Student: The target is a bacterial transcription factor zinc-finger domain-containing protein: MMVWKKVEAGTLPTEAPVKLWAGNGRGEPCTACEQPILKSQAEYEPQYDGRAPIRLHVGCHGLWEAERRRRGYLPDD

The starting nanobody is: QLQLVESGGGLVQAGGSMRLSCAASRNIYSYTVGWHRQAPGKQRELVAKIGLVSFEYADSVKGRFTISRDNTKNTVYLQMNSLKVEDTAVYYCAARSSRTGDPYWGQGTQVTVSS

The predicted pose of the binder on its target:
Amino acid sequence: MMVWKKVEAGTLPTEAPVKLWAGNGRGEPCTACEQPILKSQAEYEPQYDGRAPIRLHVGCHGLWEAERRRRGYLPDD
Amino acid sequence: QLQLVESGGGLVQAGGSMRLSCAASRNIYSYTVGWHRQAPGKQRELVAKIGLVSFEYADSVKGRFTISRDNTKNTVYLQMNSLKVEDTAVYYCAARSSRTGDPYWGQGTQVTVSS
């Protein structure tokens, strides 16, 4: 629900990220759910040219990629 | 066919840093990609992997190594910091298709950490 709405609103991008990094959270807000990504939690950081990187919980990242797939934005293998 | 070519290995002093690169011959966006290593006399072990729904680091490298990828270059990186003699191994790039499950391996690059 939250991820879907943020994609629709343009807060989460639809294009594939230029770079992808992952690691432990640093206490920064998740772009999708707006809750902190705790140091005990995993964090994905999709990065774009000309845009600050977004930060996502693993679950939020999965939902975001699923929404991008539903909309036809995932590249083929 | 997907081909993977590692580069960036070599000799480095303990405490140093090194970055390995793995160039893929095709788009790998939906692949789970990663690095394994094999020290002499030991079994090959996972070092790090990153996919769309999960990632993993071996406990022995957490906080020191970082996996990332550049989707515009179809390239996967392993940044290795605070290297130890125990990190000496041949490092292999690996990718697994999310669609077919087929695994692909590079030929490996030697990393030697001297004290």

All structures and changes in binding here are predictions, not measurements.

Numbering each chain sequentially, what does L52R in the binder's CDR2 do?

Tutor: Predicted binding is weaker. Leu52 rests against target Glu65, and its backbone hydrogen-bonds to target His61. Arginine yields no reliable pose, so a nearby acid is apparently not enough to favor a positive charge.

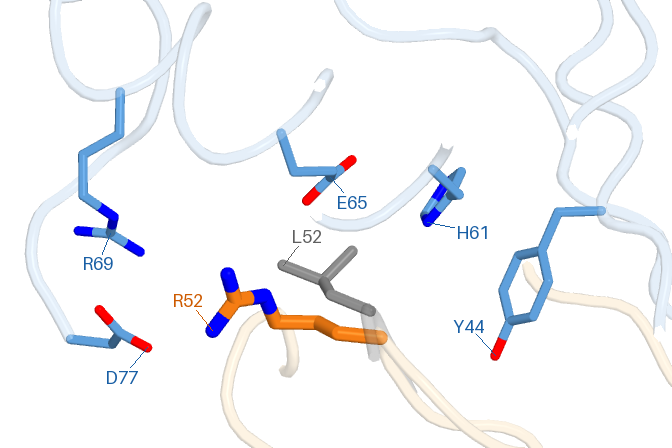
L52R near target His61 and Glu65, with the old side chain gray, the new one orange and target residues blue. Dashes in these pictures mark polar contacts in a single prediction; some don't hold up in repeat predictions, and the text doesn't count them.

Student: And L52I?

Tutor: It ranks about the same, so the start remains the running best. Isoleucine keeps both contacts and adds a backbone hydrogen bond to target Tyr44. Perhaps offsetting that, binder Tyr29 loses target Ala16, and binder Ile50 loses target Trp21.

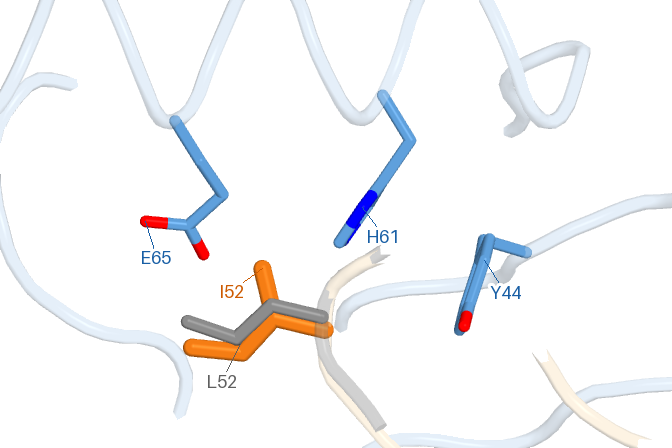
L52I with target Tyr44, His61 and Glu65.

Student: What about S54W?

Tutor: Predicted binding is essentially unchanged, and the substitution is not kept. The backbone hydrogen bond to target Tyr44 survives, while tryptophan adds packing against target Val58 without evident benefit.

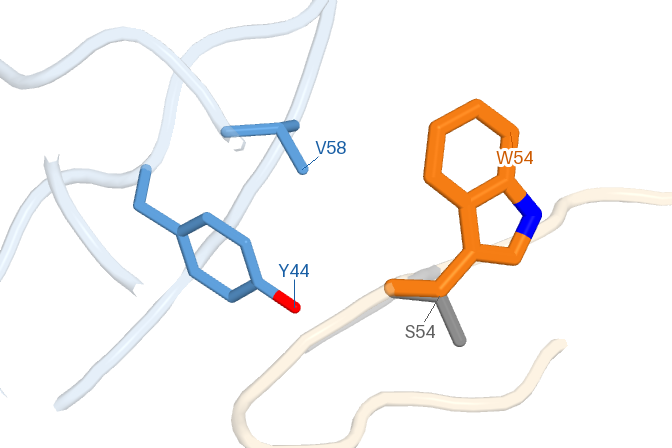
S54W with target Tyr44 and Val58.

Student: How does L52I+S54A+S97D fare?

Tutor: This candidate ranks lower and cannot be placed reliably. Ser97 in CDR3 only grazes target Asp77, and an aspartate there might repel it, but that substitution is not tested alone.

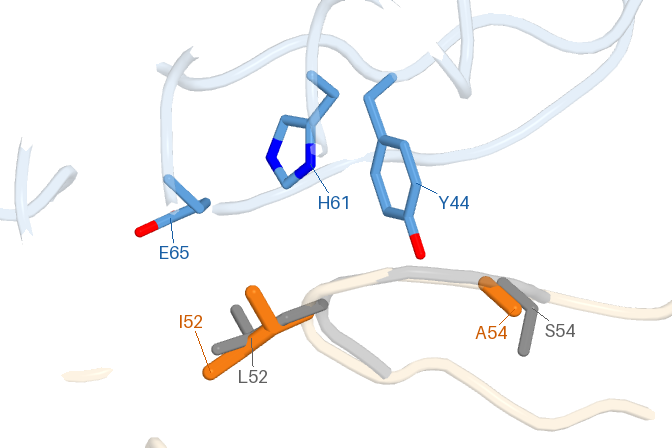
L52I+S54A with target Tyr44, His61 and Glu65.

Student: And L52I+V53G+S97D?

Tutor: Predicted binding is far weaker, with no dependable pose. Binder Val53 lightly touches target Tyr44 and Val58. Glycine removes that side chain and may loosen the loop, though the blame could be shared.

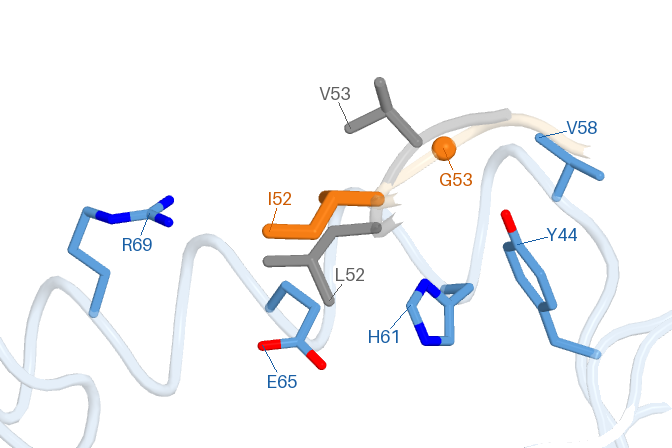
L52I+V53G with target Tyr44, Val58 and His61.

Student: What does S30L do in CDR1?

Tutor: It ranks higher and becomes the running best. Serine merely brushes target Pro75 and Asp77, whereas leucine packs against target Leu74 and Asp77, plausibly because its longer nonpolar side chain reaches the loop. Binder Arg26 also gains a hydrogen bond to the Asp77 backbone, and binder Arg99 settles against that residue.

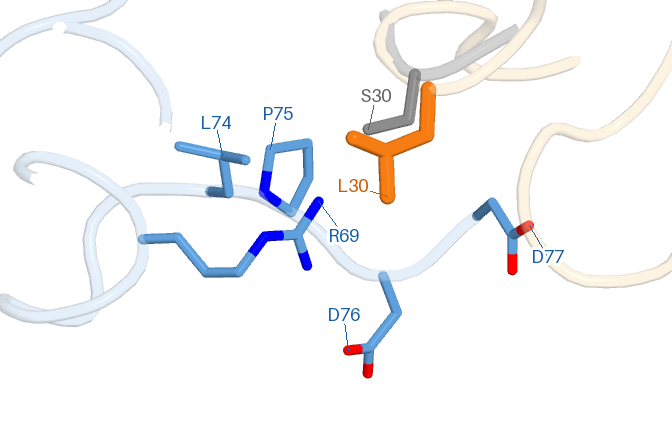
S30L with target Leu74, Pro75 and Asp77.

Student: With Leu30 carried forward, what about S54G+F55L+Y57E?

Tutor: It ranks far lower, and its placement is uncertain. In the running best, Phe55 lies against target Ala22, Gly23, Ala42 and Tyr44, while binder Tyr57 hydrogen-bonds to the Ala22 backbone. Removing both rings may undermine this patch, but the individual effects cannot be separated.

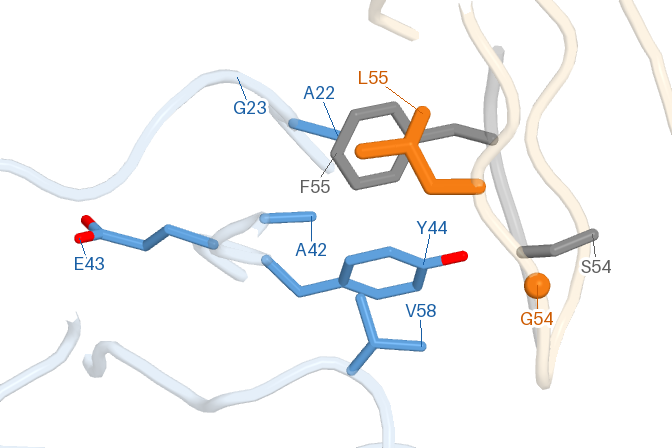
S54G+F55L with target Ala22, Gly23, Ala42 and Tyr44.

Student: And Y29V?

Tutor: Predicted binding is much weaker. Binder Tyr29 packs against target Ala16, Pro17, Glu65 and Pro75, and hydrogen-bonds to Glu65 and Arg68. Valine gives no trustworthy pose, probably lacking the reach and polar tip to do both jobs.

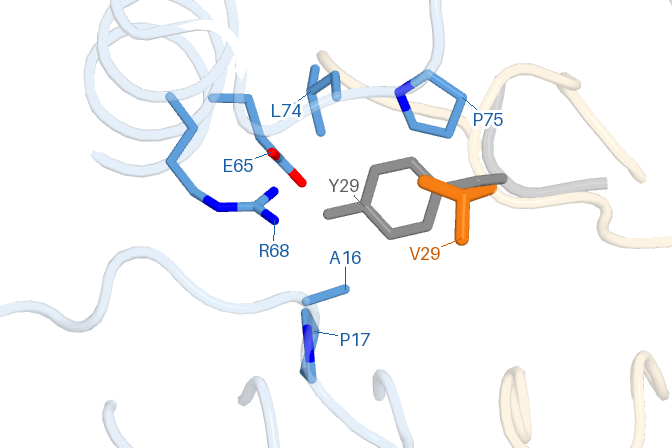
Y29V with target Pro17, Glu65 and Arg68.

Student: How about F55Y?

Tutor: That candidate ranks far lower, without a reliable pose. Tyrosine adds only a hydroxyl, which suggests that the patch around target Ala22, Gly23 and Ala42 lacks room for it or cannot satisfy a buried polar group.

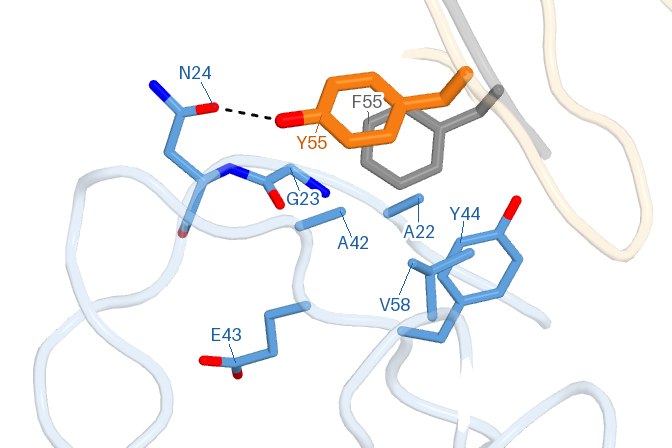
F55Y with target Ala22, Gly23, Ala42 and Tyr44.

Student: What happens with Y29H?

Tutor: Predicted binding is far weaker, and the pose is uncertain. Histidine is aromatic and can hydrogen-bond, but its shorter side chain may fail to bridge target Glu65 and Arg68 as tyrosine does.

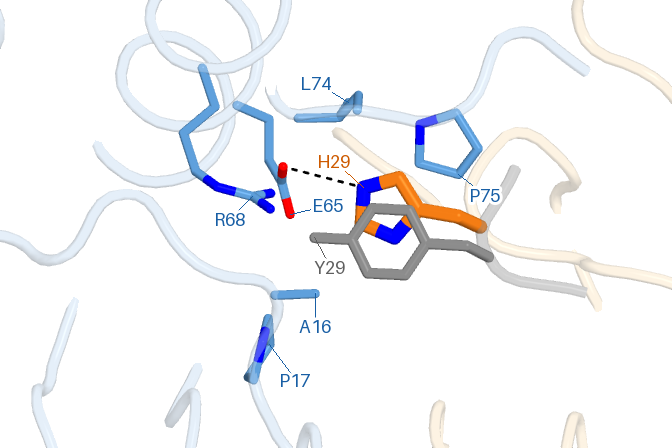
Y29H with target Pro17, Glu65 and Arg68.

Student: What about L52I, now alongside Leu30?

Tutor: Predicted binding is stronger, so Ile52 joins the running best. It keeps the backbone bond to target His61 and the packing against Glu65. Meanwhile, binder Arg26 loses its bond to target Asp77, and binder Ile50 loses target Tyr44. These contacts do not explain the gain, but the earlier neutral result suggests that the surrounding sequence matters.

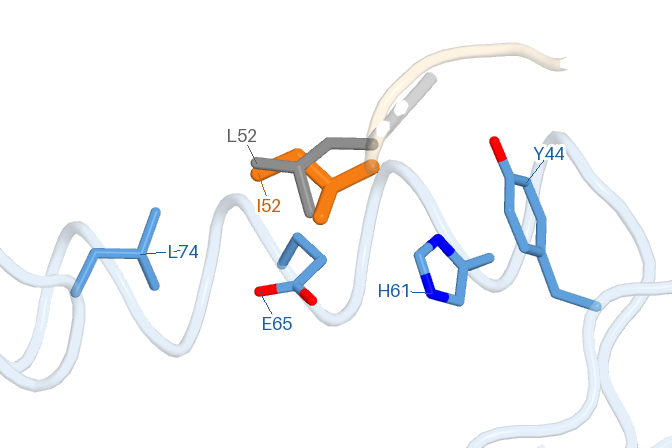
L52I with target His61, Glu65 and Leu74.

Student: And L30Y+S54G+P103L?

Tutor: It ranks far lower, with no convincing placement. Tyrosine might be too bulky where Leu30 meets target Leu74 and Asp77. Binder Pro103 has no steady target contact but could shape CDR3, so the cause remains open.

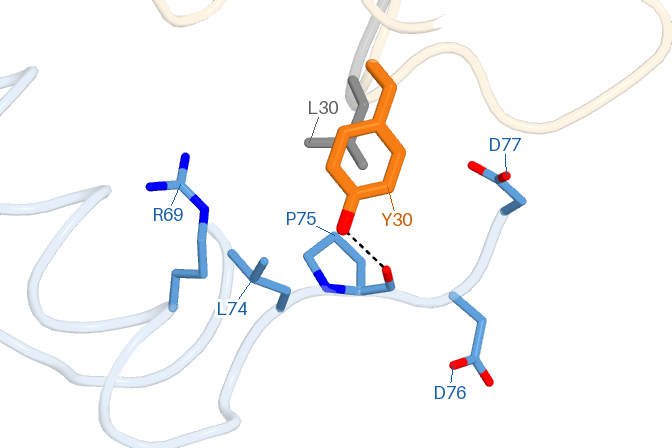
L30Y with target Leu74, Pro75 and Asp77.

Student: What does F55I do?

Tutor: Predicted binding is much weaker, and no reliable pose emerges. Phe55 by now also touches target Val58. Isoleucine is hydrophobic too, but its branched shape presumably cannot cover the same surface as a flat ring.

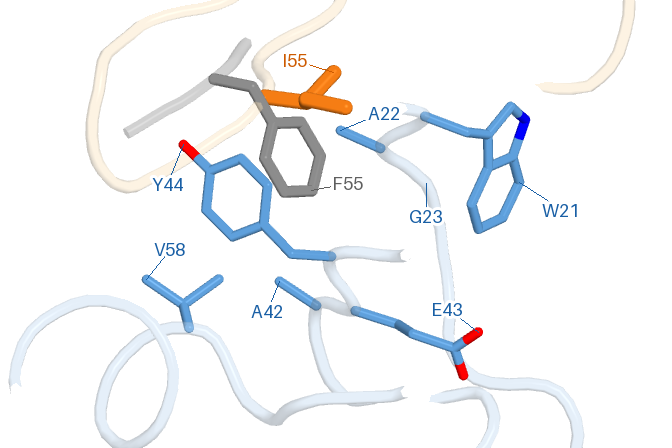
F55I laid onto the earlier design's pose, with target Ala22, Tyr44 and Val58.

Student: How does I50K+I52Q+R99E fare?

Tutor: It ranks far lower and has no dependable pose. Polar side chains replace Ile50, which sits against target Leu20 and Ala22, and Ile52, beside target Glu65. Glutamate also reverses the charge of Arg99, which now forms a salt bridge with target Asp77. Any of these could contribute.

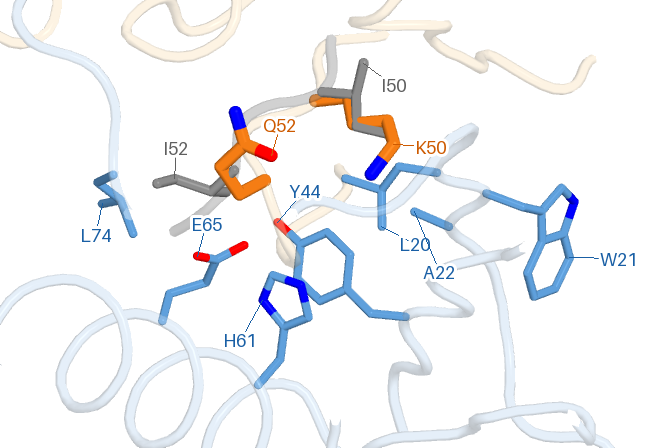
I50K+I52Q laid onto the earlier design's pose, with target Leu20, Ala22 and Glu65.

Student: And Y31D+V53L+S54G?

Tutor: This candidate ranks higher, and all three substitutions enter the running best. Tyr31 only skims target Asp77, and Asp31 makes no steady contact. Leu53 keeps valine's light touch on target Tyr44 and Val58 and extends it to Gly62. Gly54 retains the backbone bond to Tyr44, which needs no side chain.

Elsewhere, binder Ile50 regains target Tyr44. Target Asp77 gains a hydrogen bond from binder Ser98 but loses one from Ser97, along with the Arg99 salt bridge. CDR2 may fit better, though no single substitution can take the credit.

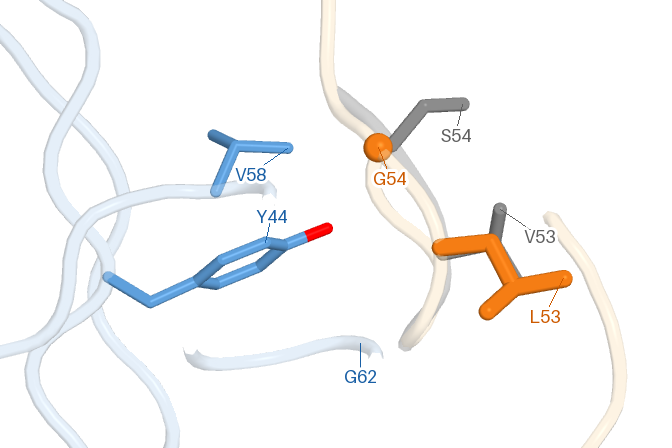
V53L+S54G with target Tyr44, Val58 and Gly62.

Student: What about F55Q?

Tutor: Predicted binding is far weaker, with an uncertain pose. The Phe55 patch now includes target Glu43, and flexible, polar glutamine is probably a poor replacement for the ring's broad nonpolar face.

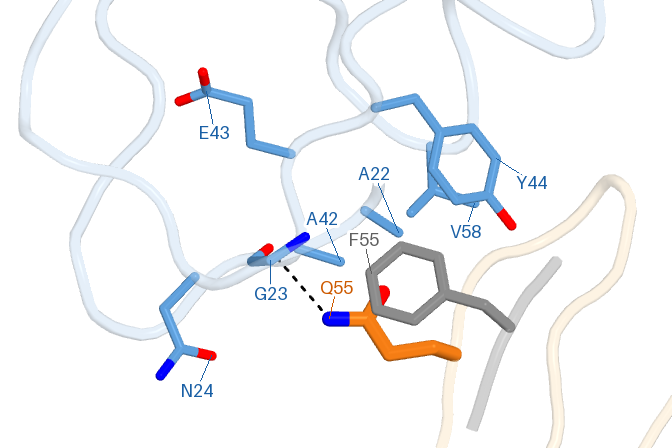
F55Q with target Ala22, Ala42, Glu43 and Tyr44.

Student: And I50L?

Tutor: It ranks far lower. Leucine still meets target Leu20 and Tyr44 but loses Ala22. Binder Leu30, Phe55 and Ser98 also lose their contacts with target Leu74, Glu43 and Asp77, respectively. Moving a side-chain branch seems enough to disturb the wider fit.

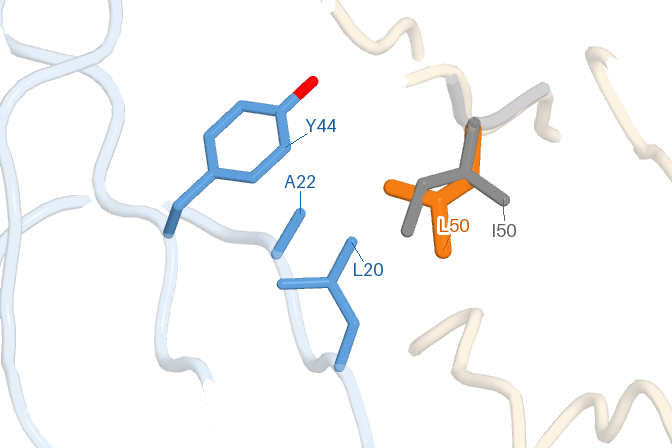
I50L with target Leu20, Ala22 and Tyr44.

Student: Which design is best overall?

Tutor: The one carrying S30L+Y31D+L52I+V53L+S54G, which ranks far higher than the start and has a confidently predicted interface: QLQLVESGGGLVQAGGSMRLSCAASRNIYLDTVGWHRQAPGKQRELVAKIGILGFEYADSVKGRFTISRDNTKNTVYLQMNSLKVEDTAVYYCAARSSRTGDPYWGQGTQVTVSS

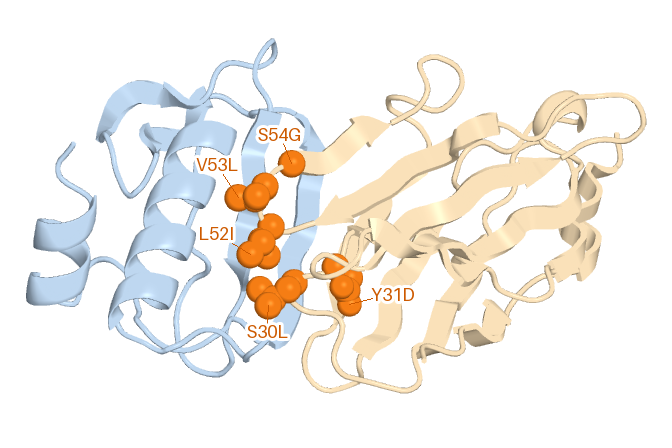
The final complex, with the target pale blue, the binder pale orange and side chains that differ from the start as orange spheres.

Student: What does this target want from a binder?

Tutor: The predictions favor Tyr29 for packing and hydrogen bonds at target Glu65 and Arg68, Ile50 for its branched fit against target Leu20, Ala22 and Tyr44, and Phe55 for a nonpolar ring across target Ala22, Gly23, Ala42 and Tyr44. They also favor leucine at binder position 30, beside target Leu74, and with it isoleucine at 52. Position 54 bonds through its backbone and tolerates very different sizes.

The modelled interface also uses binder Tyr57 and backbone hydrogen bonds from framework Arg69 and Asn71 to target Leu20 and Val18, although no candidate isolates their importance.

The predictions argue against arginine at 52, smaller residues at 29, and even conservative substitutions at 50 and 55, where exact shape appears to matter as well as hydrophobicity.